# Fitting an antibody Fv to the Doc toxin of Sphingomonas

This site on the Doc (death on curing) toxin of Sphingomonas posed a problem of mixed charge. Arginines R5, R8 and R73 offered positive charge, a loop bearing D54, D55 and E56 offered negative charge, and the strands added histidine, threonine and aliphatic side chains. A binder had to complement them all from a single pose.

Target sequence: MKQLRWSRDARSDMSAIDAYYRPRNIPFAQRVLAQAVAAGRMLQQHPQAGQMIDDEGLRKWRVARTPYILLYRDTGTLLHIVRVMHAAQDWQSELP

Starting Fv, heavy and light variable domains: VH: QVQLVQSGAEVKKPGSSVKVSCKASGYTSDDLYINWVRQAPGQGLEWMGRVLLEEGSTDYAEKFKKRVTITADKSTSTAYMELSSLRSEDTAVYYCARLDLTRFYKPYWGQGTLVTVSS VL: EIVLTQSPDFQSVTPKEKVTITCSANSAVRRIYWYQQKPDQSPKLWVHGTSNLESGVPSRFSGSGSGTDFTLTINSLEAEDAATYYCHHARASGGTFGGGTKVEIK

Binder residues are labelled HC (heavy chain) or LC (light chain), and unlabelled residues belong to the target. Numbering runs sequentially along each chain and follows no antibody scheme. Each variant was made from, and compared with, the best design up to that point, called the parent. Every structure and effect reported here came from computer prediction, not measurement.

## 1. HC Y105E/LC R31N

With HC Y105E/LC R31N, the modelled interface deteriorated. In the parent, LC R31 of CDR-L1 hydrogen-bonded to the backbone of I53 and lay against P96, while HC Y105 of CDR-H3 only grazed D9. The variant could not be placed reliably. Asparagine may have been too short to replace the arginine, or the new glutamate may have been repelled by D9.

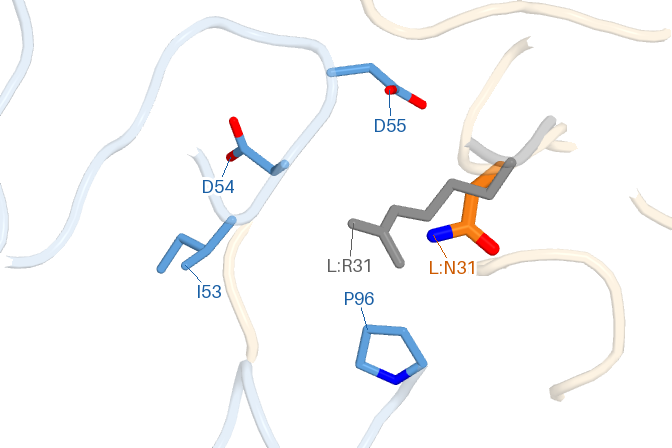
LC R31N laid onto the parent's pose near target I53, D54, D55 and P96, with the old side chain gray, the new one orange and target residues blue. In every panel, a dashed line is a polar contact in that particular model; the text counts only contacts that most of the models share.

## 2. HC L52Y/LC R91K

HC L52Y/LC R91K improved the modelled interface greatly and became the parent. Leucine at HC 52, in CDR-H2, had scarcely reached L78 and H80. Tyrosine lay against R73, T75, L78 and H80 and hydrogen-bonded to H80, as suits a broad ring with a polar tip. Nearby, HC E55 and HC S57 gained hydrogen bonds to T75, and HC E54 lost its salt bridge to R8.

LC K91, in CDR-L3, stayed as marginal to target D55 and E56 as the arginine had been. The tyrosine was therefore the likelier cause, although it was not tested alone.

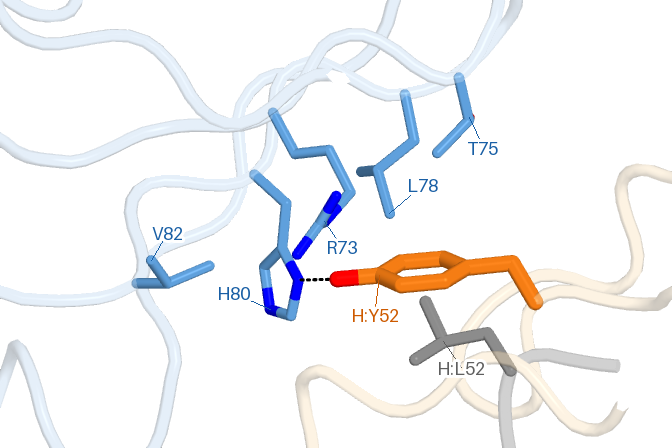
HC L52Y with target R73, T75, L78, H80 and V82.

## 3. HC R50N/HC E54L

The HC R50N/HC E54L variant was expected to be a much weaker binder. Both CDR-H2 residues had formed salt bridges in the parent, HC R50 with E56 and HC E54 with R5, and the glutamate also rested against H80. No dependable pose emerged. Neutral replacements could not keep either charge pair, a plausible explanation that left their relative importance open.

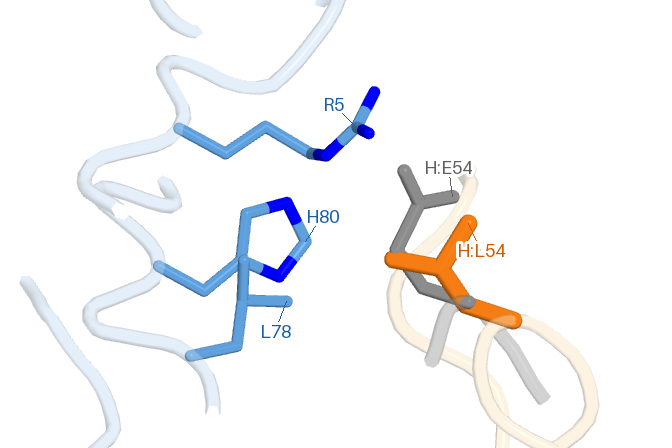
HC E54L with target R5, L78 and H80.

## 4. HC Y52H/HC R103H

Combining HC Y52H with HC R103H made the modelled interface deteriorate sharply. The tyrosine had spanned the strand surface from R73 to H80, and HC R103 in CDR-H3 had leaned on W91. Histidine has less reach than either and might have compromised both contacts, but the variant's placement was too uncertain to tell.

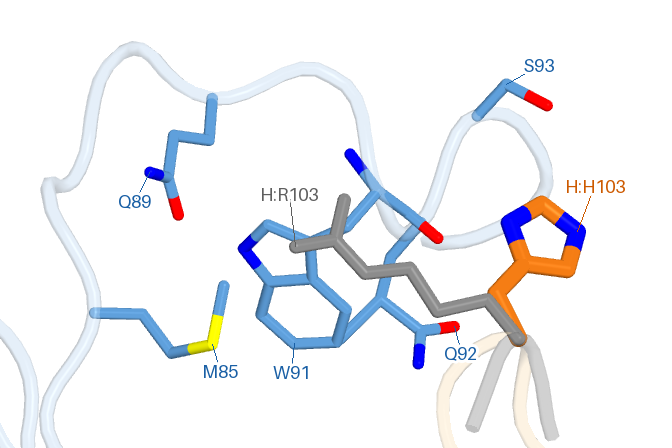
HC R103H with target M85, Q89, W91, Q92 and S93.

## 5. HC R50E/HC R103G

For HC R50E/HC R103G, far weaker binding was predicted. The first substitution put an acid where arginine had paired with the acidic E56. The second removed the side chain that met W91 and probably made CDR-H3 more flexible. Either could have accounted for the lack of a settled pose.

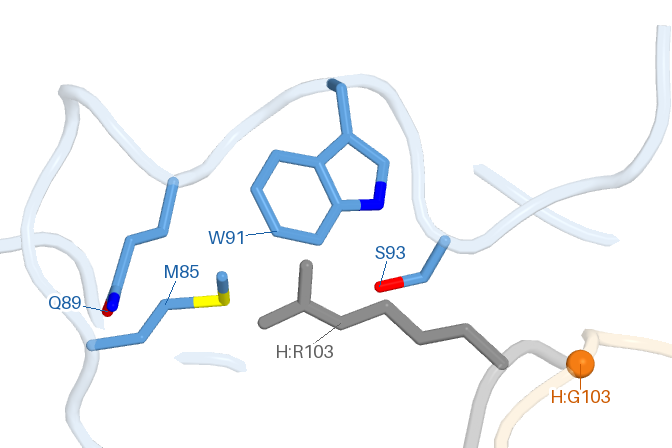
HC R103G laid onto the parent's pose near target M85, Q89, W91 and S93.

## 6. HC E55D

HC E55D improved the modelled interface and was carried forward. Like the glutamate before it, this CDR-H2 aspartate hydrogen-bonded to T75 and T77 and lay against L78. The differences appeared elsewhere: HC E54 reached L78, and LC R30 formed a salt bridge with target D55. Meanwhile HC R50 lost its bridge to E56, HC D100 its close contact with E56, and HC S57 its bond to the T75 backbone.

A carboxylate on a shorter tether may have seated the loop better against the threonine hydroxyls, though the residue's own contacts did not explain the gain.

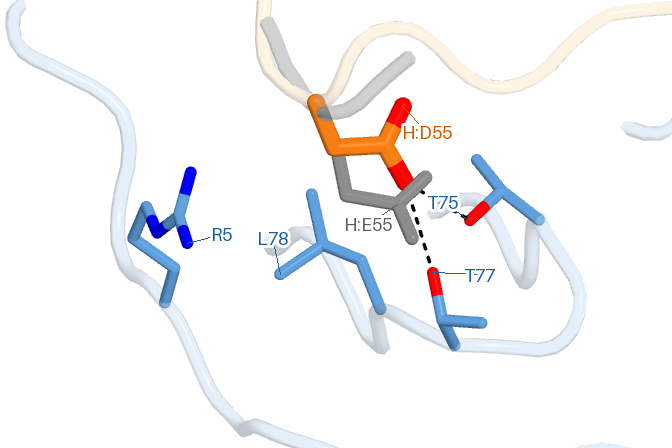
HC E55D with target R5, T75, T77 and L78.

## 7. HC D55H

Histidine at the same position, HC D55H, gave what was expected to be a weaker binder. It kept the hydrogen bond to T77 and touched T77 and L78, but the bond to T75 disappeared. HC S57 gained a bond to T77, while HC E54 left L78 and the light-chain contacts around target D55 shifted. The imidazole apparently could not serve both threonines as the carboxylate had.

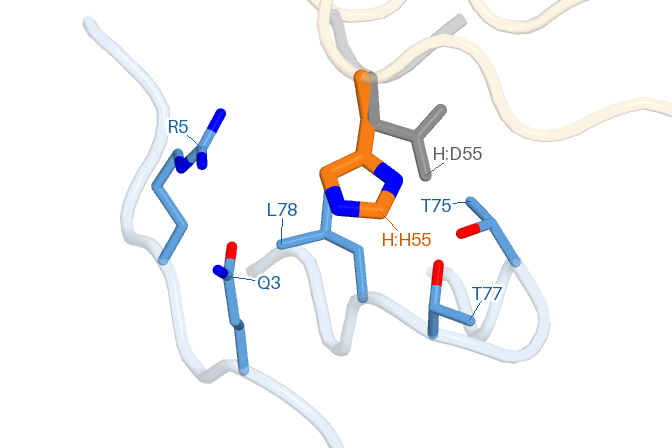
HC D55H with target Q3, R5, T75, T77 and L78.

## 8. HC D30Q

The single substitution HC D30Q caused a large deterioration in the modelled interface. The parent's aspartate, in CDR-H1, sat against S7 and R8 and hydrogen-bonded to the R8 backbone. A short carboxylate is well suited to accepting a bond from an exposed backbone amide near the start of a helix. Glutamine, longer and neutral, probably fitted this role poorly, and it yielded no trustworthy pose.

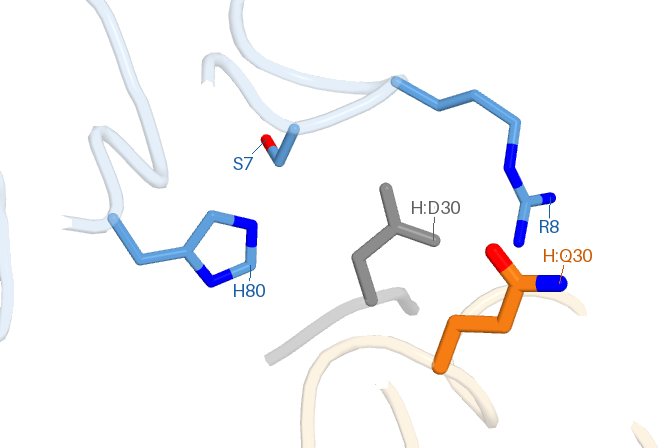
HC D30Q laid onto the parent's pose near target S7, R8 and H80.

## 9. HC D31L/HC Y33S

HC D31L/HC Y33S, both in CDR-H1, was expected to bind far more weakly. HC D31 had formed a salt bridge with R73 and touched V82, whereas HC Y33 only brushed R73 and T75. The variant's position on the target remained unresolved. Losing the charge partner of R73 was the more obvious suspect, but the tyrosine might also have supported neighbouring loops.

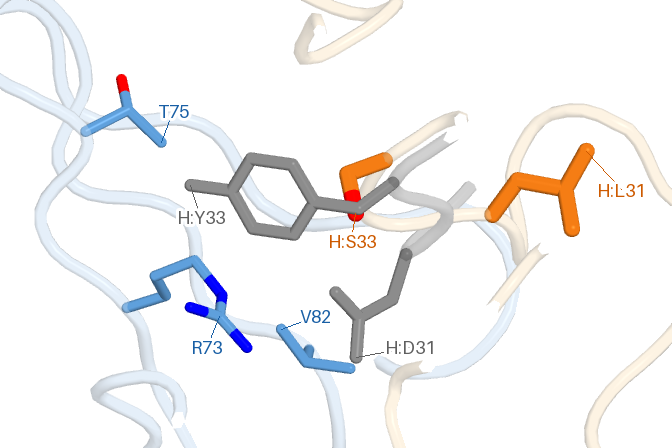
HC D31L/HC Y33S with target R73, T75 and V82.

## 10. HC D55L

On introducing HC D55L, the modelled interface deteriorated severely, and no convincing pose was found. Leucine resembles aspartate in shape and might seem a good neighbour for L78, but its side chain cannot hydrogen-bond to T75 or T77. This suggested that the polar contacts mattered more here than hydrophobic ones.

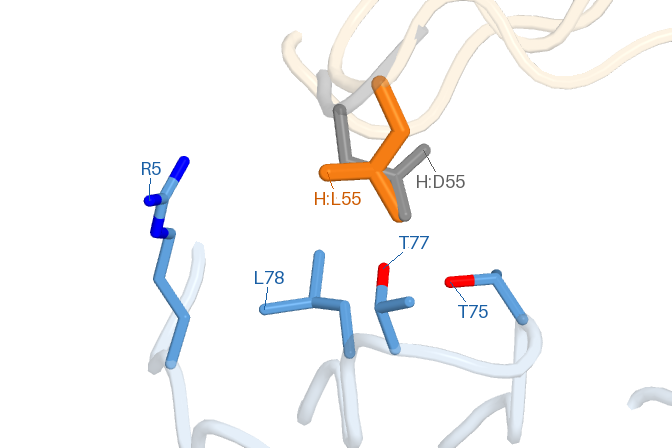
HC D55L with target R5, T75, T77 and L78.

## 11. HC D30M/HC T102I

The pair HC D30M/HC T102I was predicted to be a much weaker binder. Methionine held no lasting contact with the target, giving up the aspartate's hold on S7 and R8. In CDR-H3, threonine had skimmed D54 and L58, and isoleucine skimmed only D54. The salt bridge from LC R30 to target D55 was also lost. The contact changes pointed mainly to HC 30, in keeping with the glutamine result.

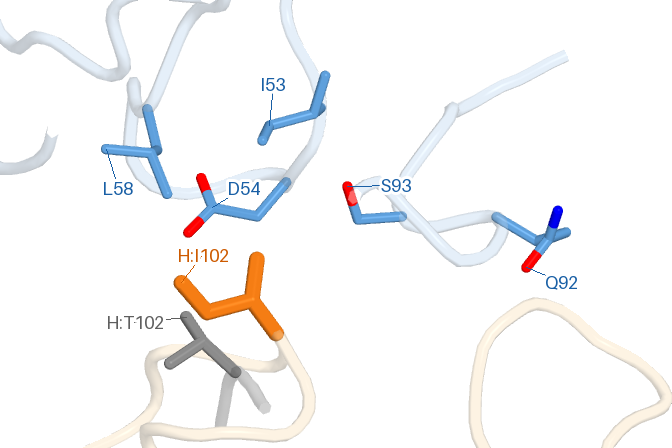
HC T102I with target I53, D54, L58, Q92 and S93.

## 12. HC D31E/HC L101I

HC D31E/HC L101I made the modelled interface deteriorate markedly. Glutamate at HC 31 still touched V82, but it lost the salt bridge to R73 and came close to the like-charged D9. HC 101, in CDR-H3, merely traded a faint contact with E56 for one with D54, and HC Y105 gained contact with V82. One extra methylene seemed to have carried the charge from a favourable neighbour to an unfavourable one, although the isoleucine could not be ruled out.

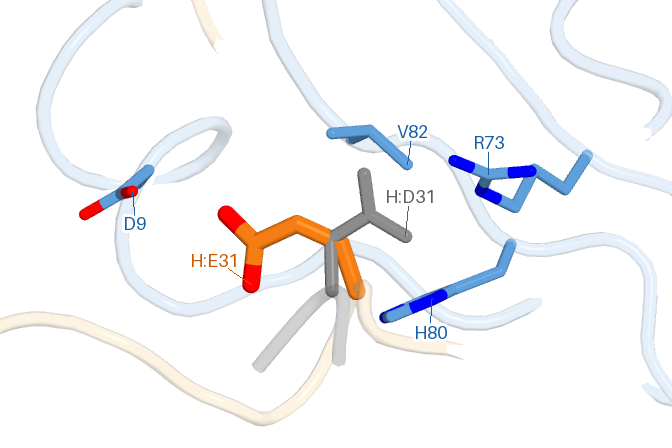
HC D31E with target D9, R73, H80 and V82.

## 13. HC D30W

Tryptophan in CDR-H1, HC D30W, was expected to give a far weaker binder. The model could not dock it with any certainty. A bulky indole has no counterpart to the carboxylate's acceptor oxygens, and it presumably fitted badly where aspartate had nestled against S7 and the R8 backbone.

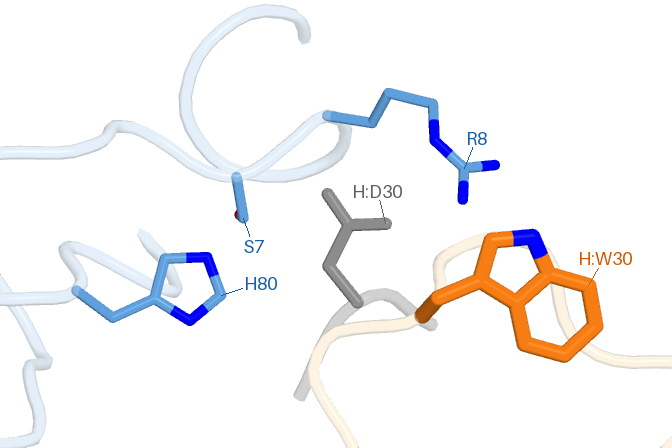
HC D30W laid onto the parent's pose near target S7, R8 and H80.

## 14. HC Y52H/LC A92I

With HC Y52H/LC A92I, the modelled interface deteriorated steeply. Histidine retained only T75 from the tyrosine's footprint and lost the hydrogen bond to H80. In CDR-L3, isoleucine extended the alanine's contact with E56 to M52 and G57, and its backbone bonded to that of target D55, while LC R30 lost its salt bridge to that aspartate. The added light-chain contact did not rescue the variant, consistent with a major role for the tyrosine.

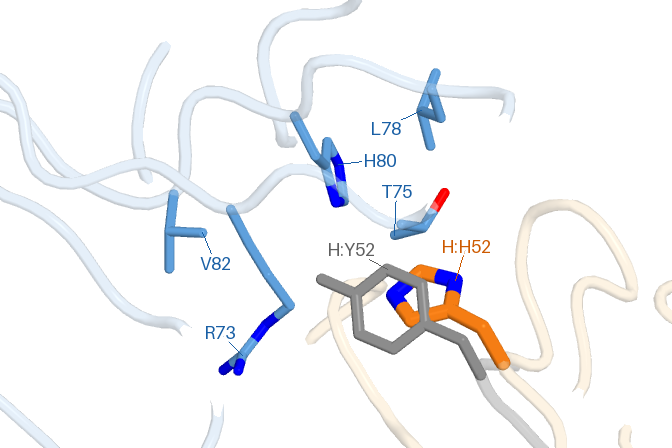
HC Y52H with target R73, T75, L78, H80 and V82.

## 15. HC D55W

HC D55W led to a prediction of much weaker binding, without a credible pose. Aspartate had bonded to both T75 and T77 with a compact side chain. Tryptophan probably could not reproduce that arrangement, and its bulk may have crowded the threonine-bearing loop.

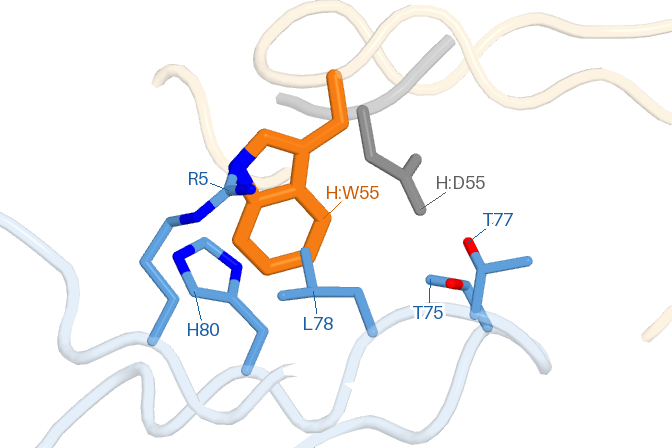
HC D55W laid onto the parent's pose near target R5, T75, T77, L78 and H80.

## 16. HC D30E

After HC D30E, the modelled interface deteriorated, though less than with the neutral replacements at this position. Glutamate kept the contacts with S7 and R8 and the backbone hydrogen bond, and it even added a salt bridge to R8. Elsewhere HC T102 gained contact with D54, but LC R31 lost its contact and backbone hydrogen bond with P96. The longer side chain may have shifted the whole Fv, since the local contacts alone did not account for the decline.

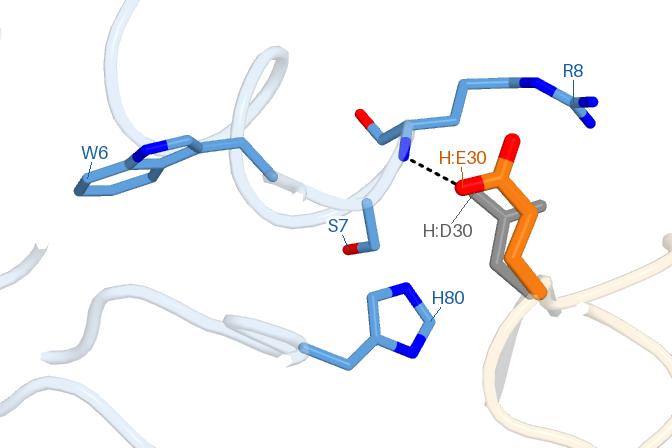
HC D30E with target W6, S7, R8 and H80.

## 17. HC Y52Q/HC D55W

The double substitution HC Y52Q/HC D55W was expected to be a far weaker binder, and its pose was indeterminate. It removed both the ring that covered the strands and the carboxylate that bonded to T75 and T77. Because HC D55W alone had already caused a large decline, little could be learned about the glutamine.

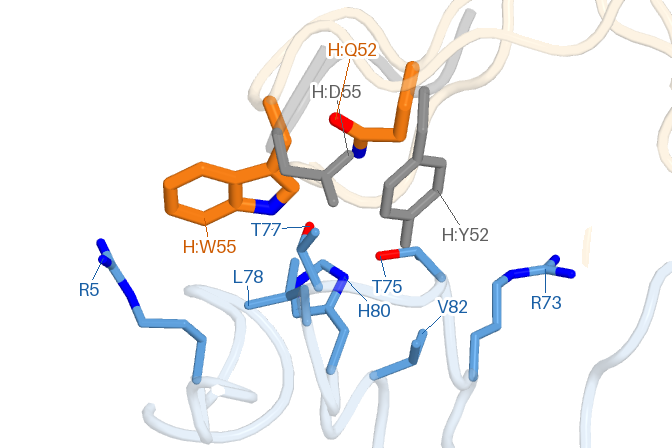
HC Y52Q/HC D55W with target R5, R73, T75, T77, L78, H80 and V82.

## 18. HC D100V/HC L101Y

HC D100V/HC L101Y, in CDR-H3, improved the modelled interface and was retained. HC D100 had formed a salt bridge with R73 but sat near the like-charged E56. Valine gave up that bridge and rested against target D55 and E56 without repelling them. Tyrosine at HC 101 only grazed target D54, D55 and L95, much as leucine had grazed E56.

Around them, HC R98 gained a salt bridge to E56, HC Y33 met E56, and HC S57 bonded to T77, while LC R30, LC H89 and LC A90 lost contacts with the acidic loop. Relief of charge repulsion was a reasonable explanation, especially as HC D31 still paired with R73, but neither substitution was tested alone.

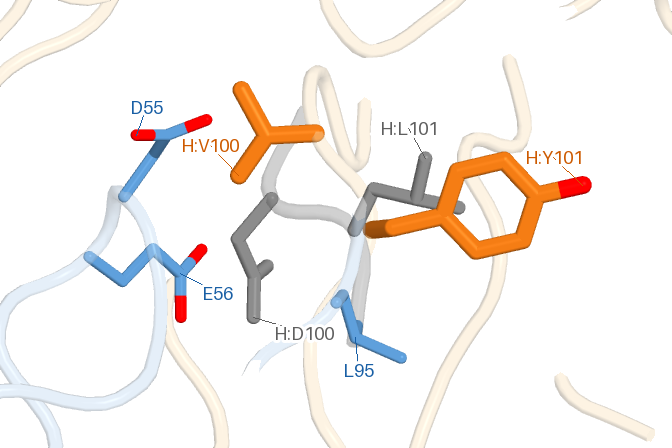
HC D100V/HC L101Y with target D55, E56 and L95, the old binder laid onto the new pose.

## What the predictions favoured against Doc

The best design overall was variant 18, carrying HC L52Y/E55D/D100V/L101Y and LC R91K. Its interface was modelled with confidence, and it was expected to be a much stronger binder than the starting Fv.

Final Fv: VH: QVQLVQSGAEVKKPGSSVKVSCKASGYTSDDLYINWVRQAPGQGLEWMGRVYLEDGSTDYAEKFKKRVTITADKSTSTAYMELSSLRSEDTAVYYCARLVYTRFYKPYWGQGTLVTVSS VL: EIVLTQSPDFQSVTPKEKVTITCSANSAVRRIYWYQQKPDQSPKLWVHGTSNLESGVPSRFSGSGSGTDFTLTINSLEAEDAATYYCHHAKASGGTFGGGTKVEIK

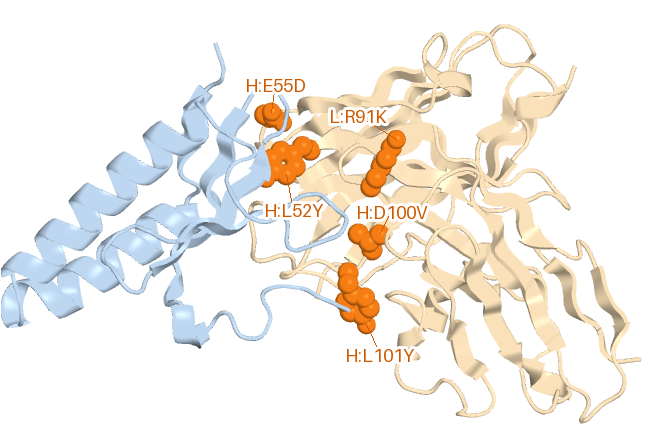
The final complex, with the target pale blue, the binder pale orange and side chains that differ from the start shown as orange spheres.

On the basic and polar part of the site, the predictions favoured short, precisely placed acids: HC D30 at the R8 backbone, HC D31 against R73, and HC D55 between T75 and T77. The evidence was cleanest at HC 30 and HC 55, where single substitutions showed aspartate outperforming even glutamate. Designs with tyrosine at HC 52, covering the strands and bonding to H80, were also favoured, and HC E54 supplied a partner for R5.

Facing the acidic loop, the preferred design had a neutral valine at HC 100, with HC R98 paired to E56 and LC R31 to target D55. HC F104 provided hydrophobic contact with V82 and R83, though it was never varied.

The predictions argued against lengthening the three aspartates or replacing them with neutral or bulky residues, against shrinking the ring at HC 52, and against putting acids beside D9 or E56. Even a new salt bridge did not ensure improvement, so each gain had to be weighed against contacts lost across the rest of the interface.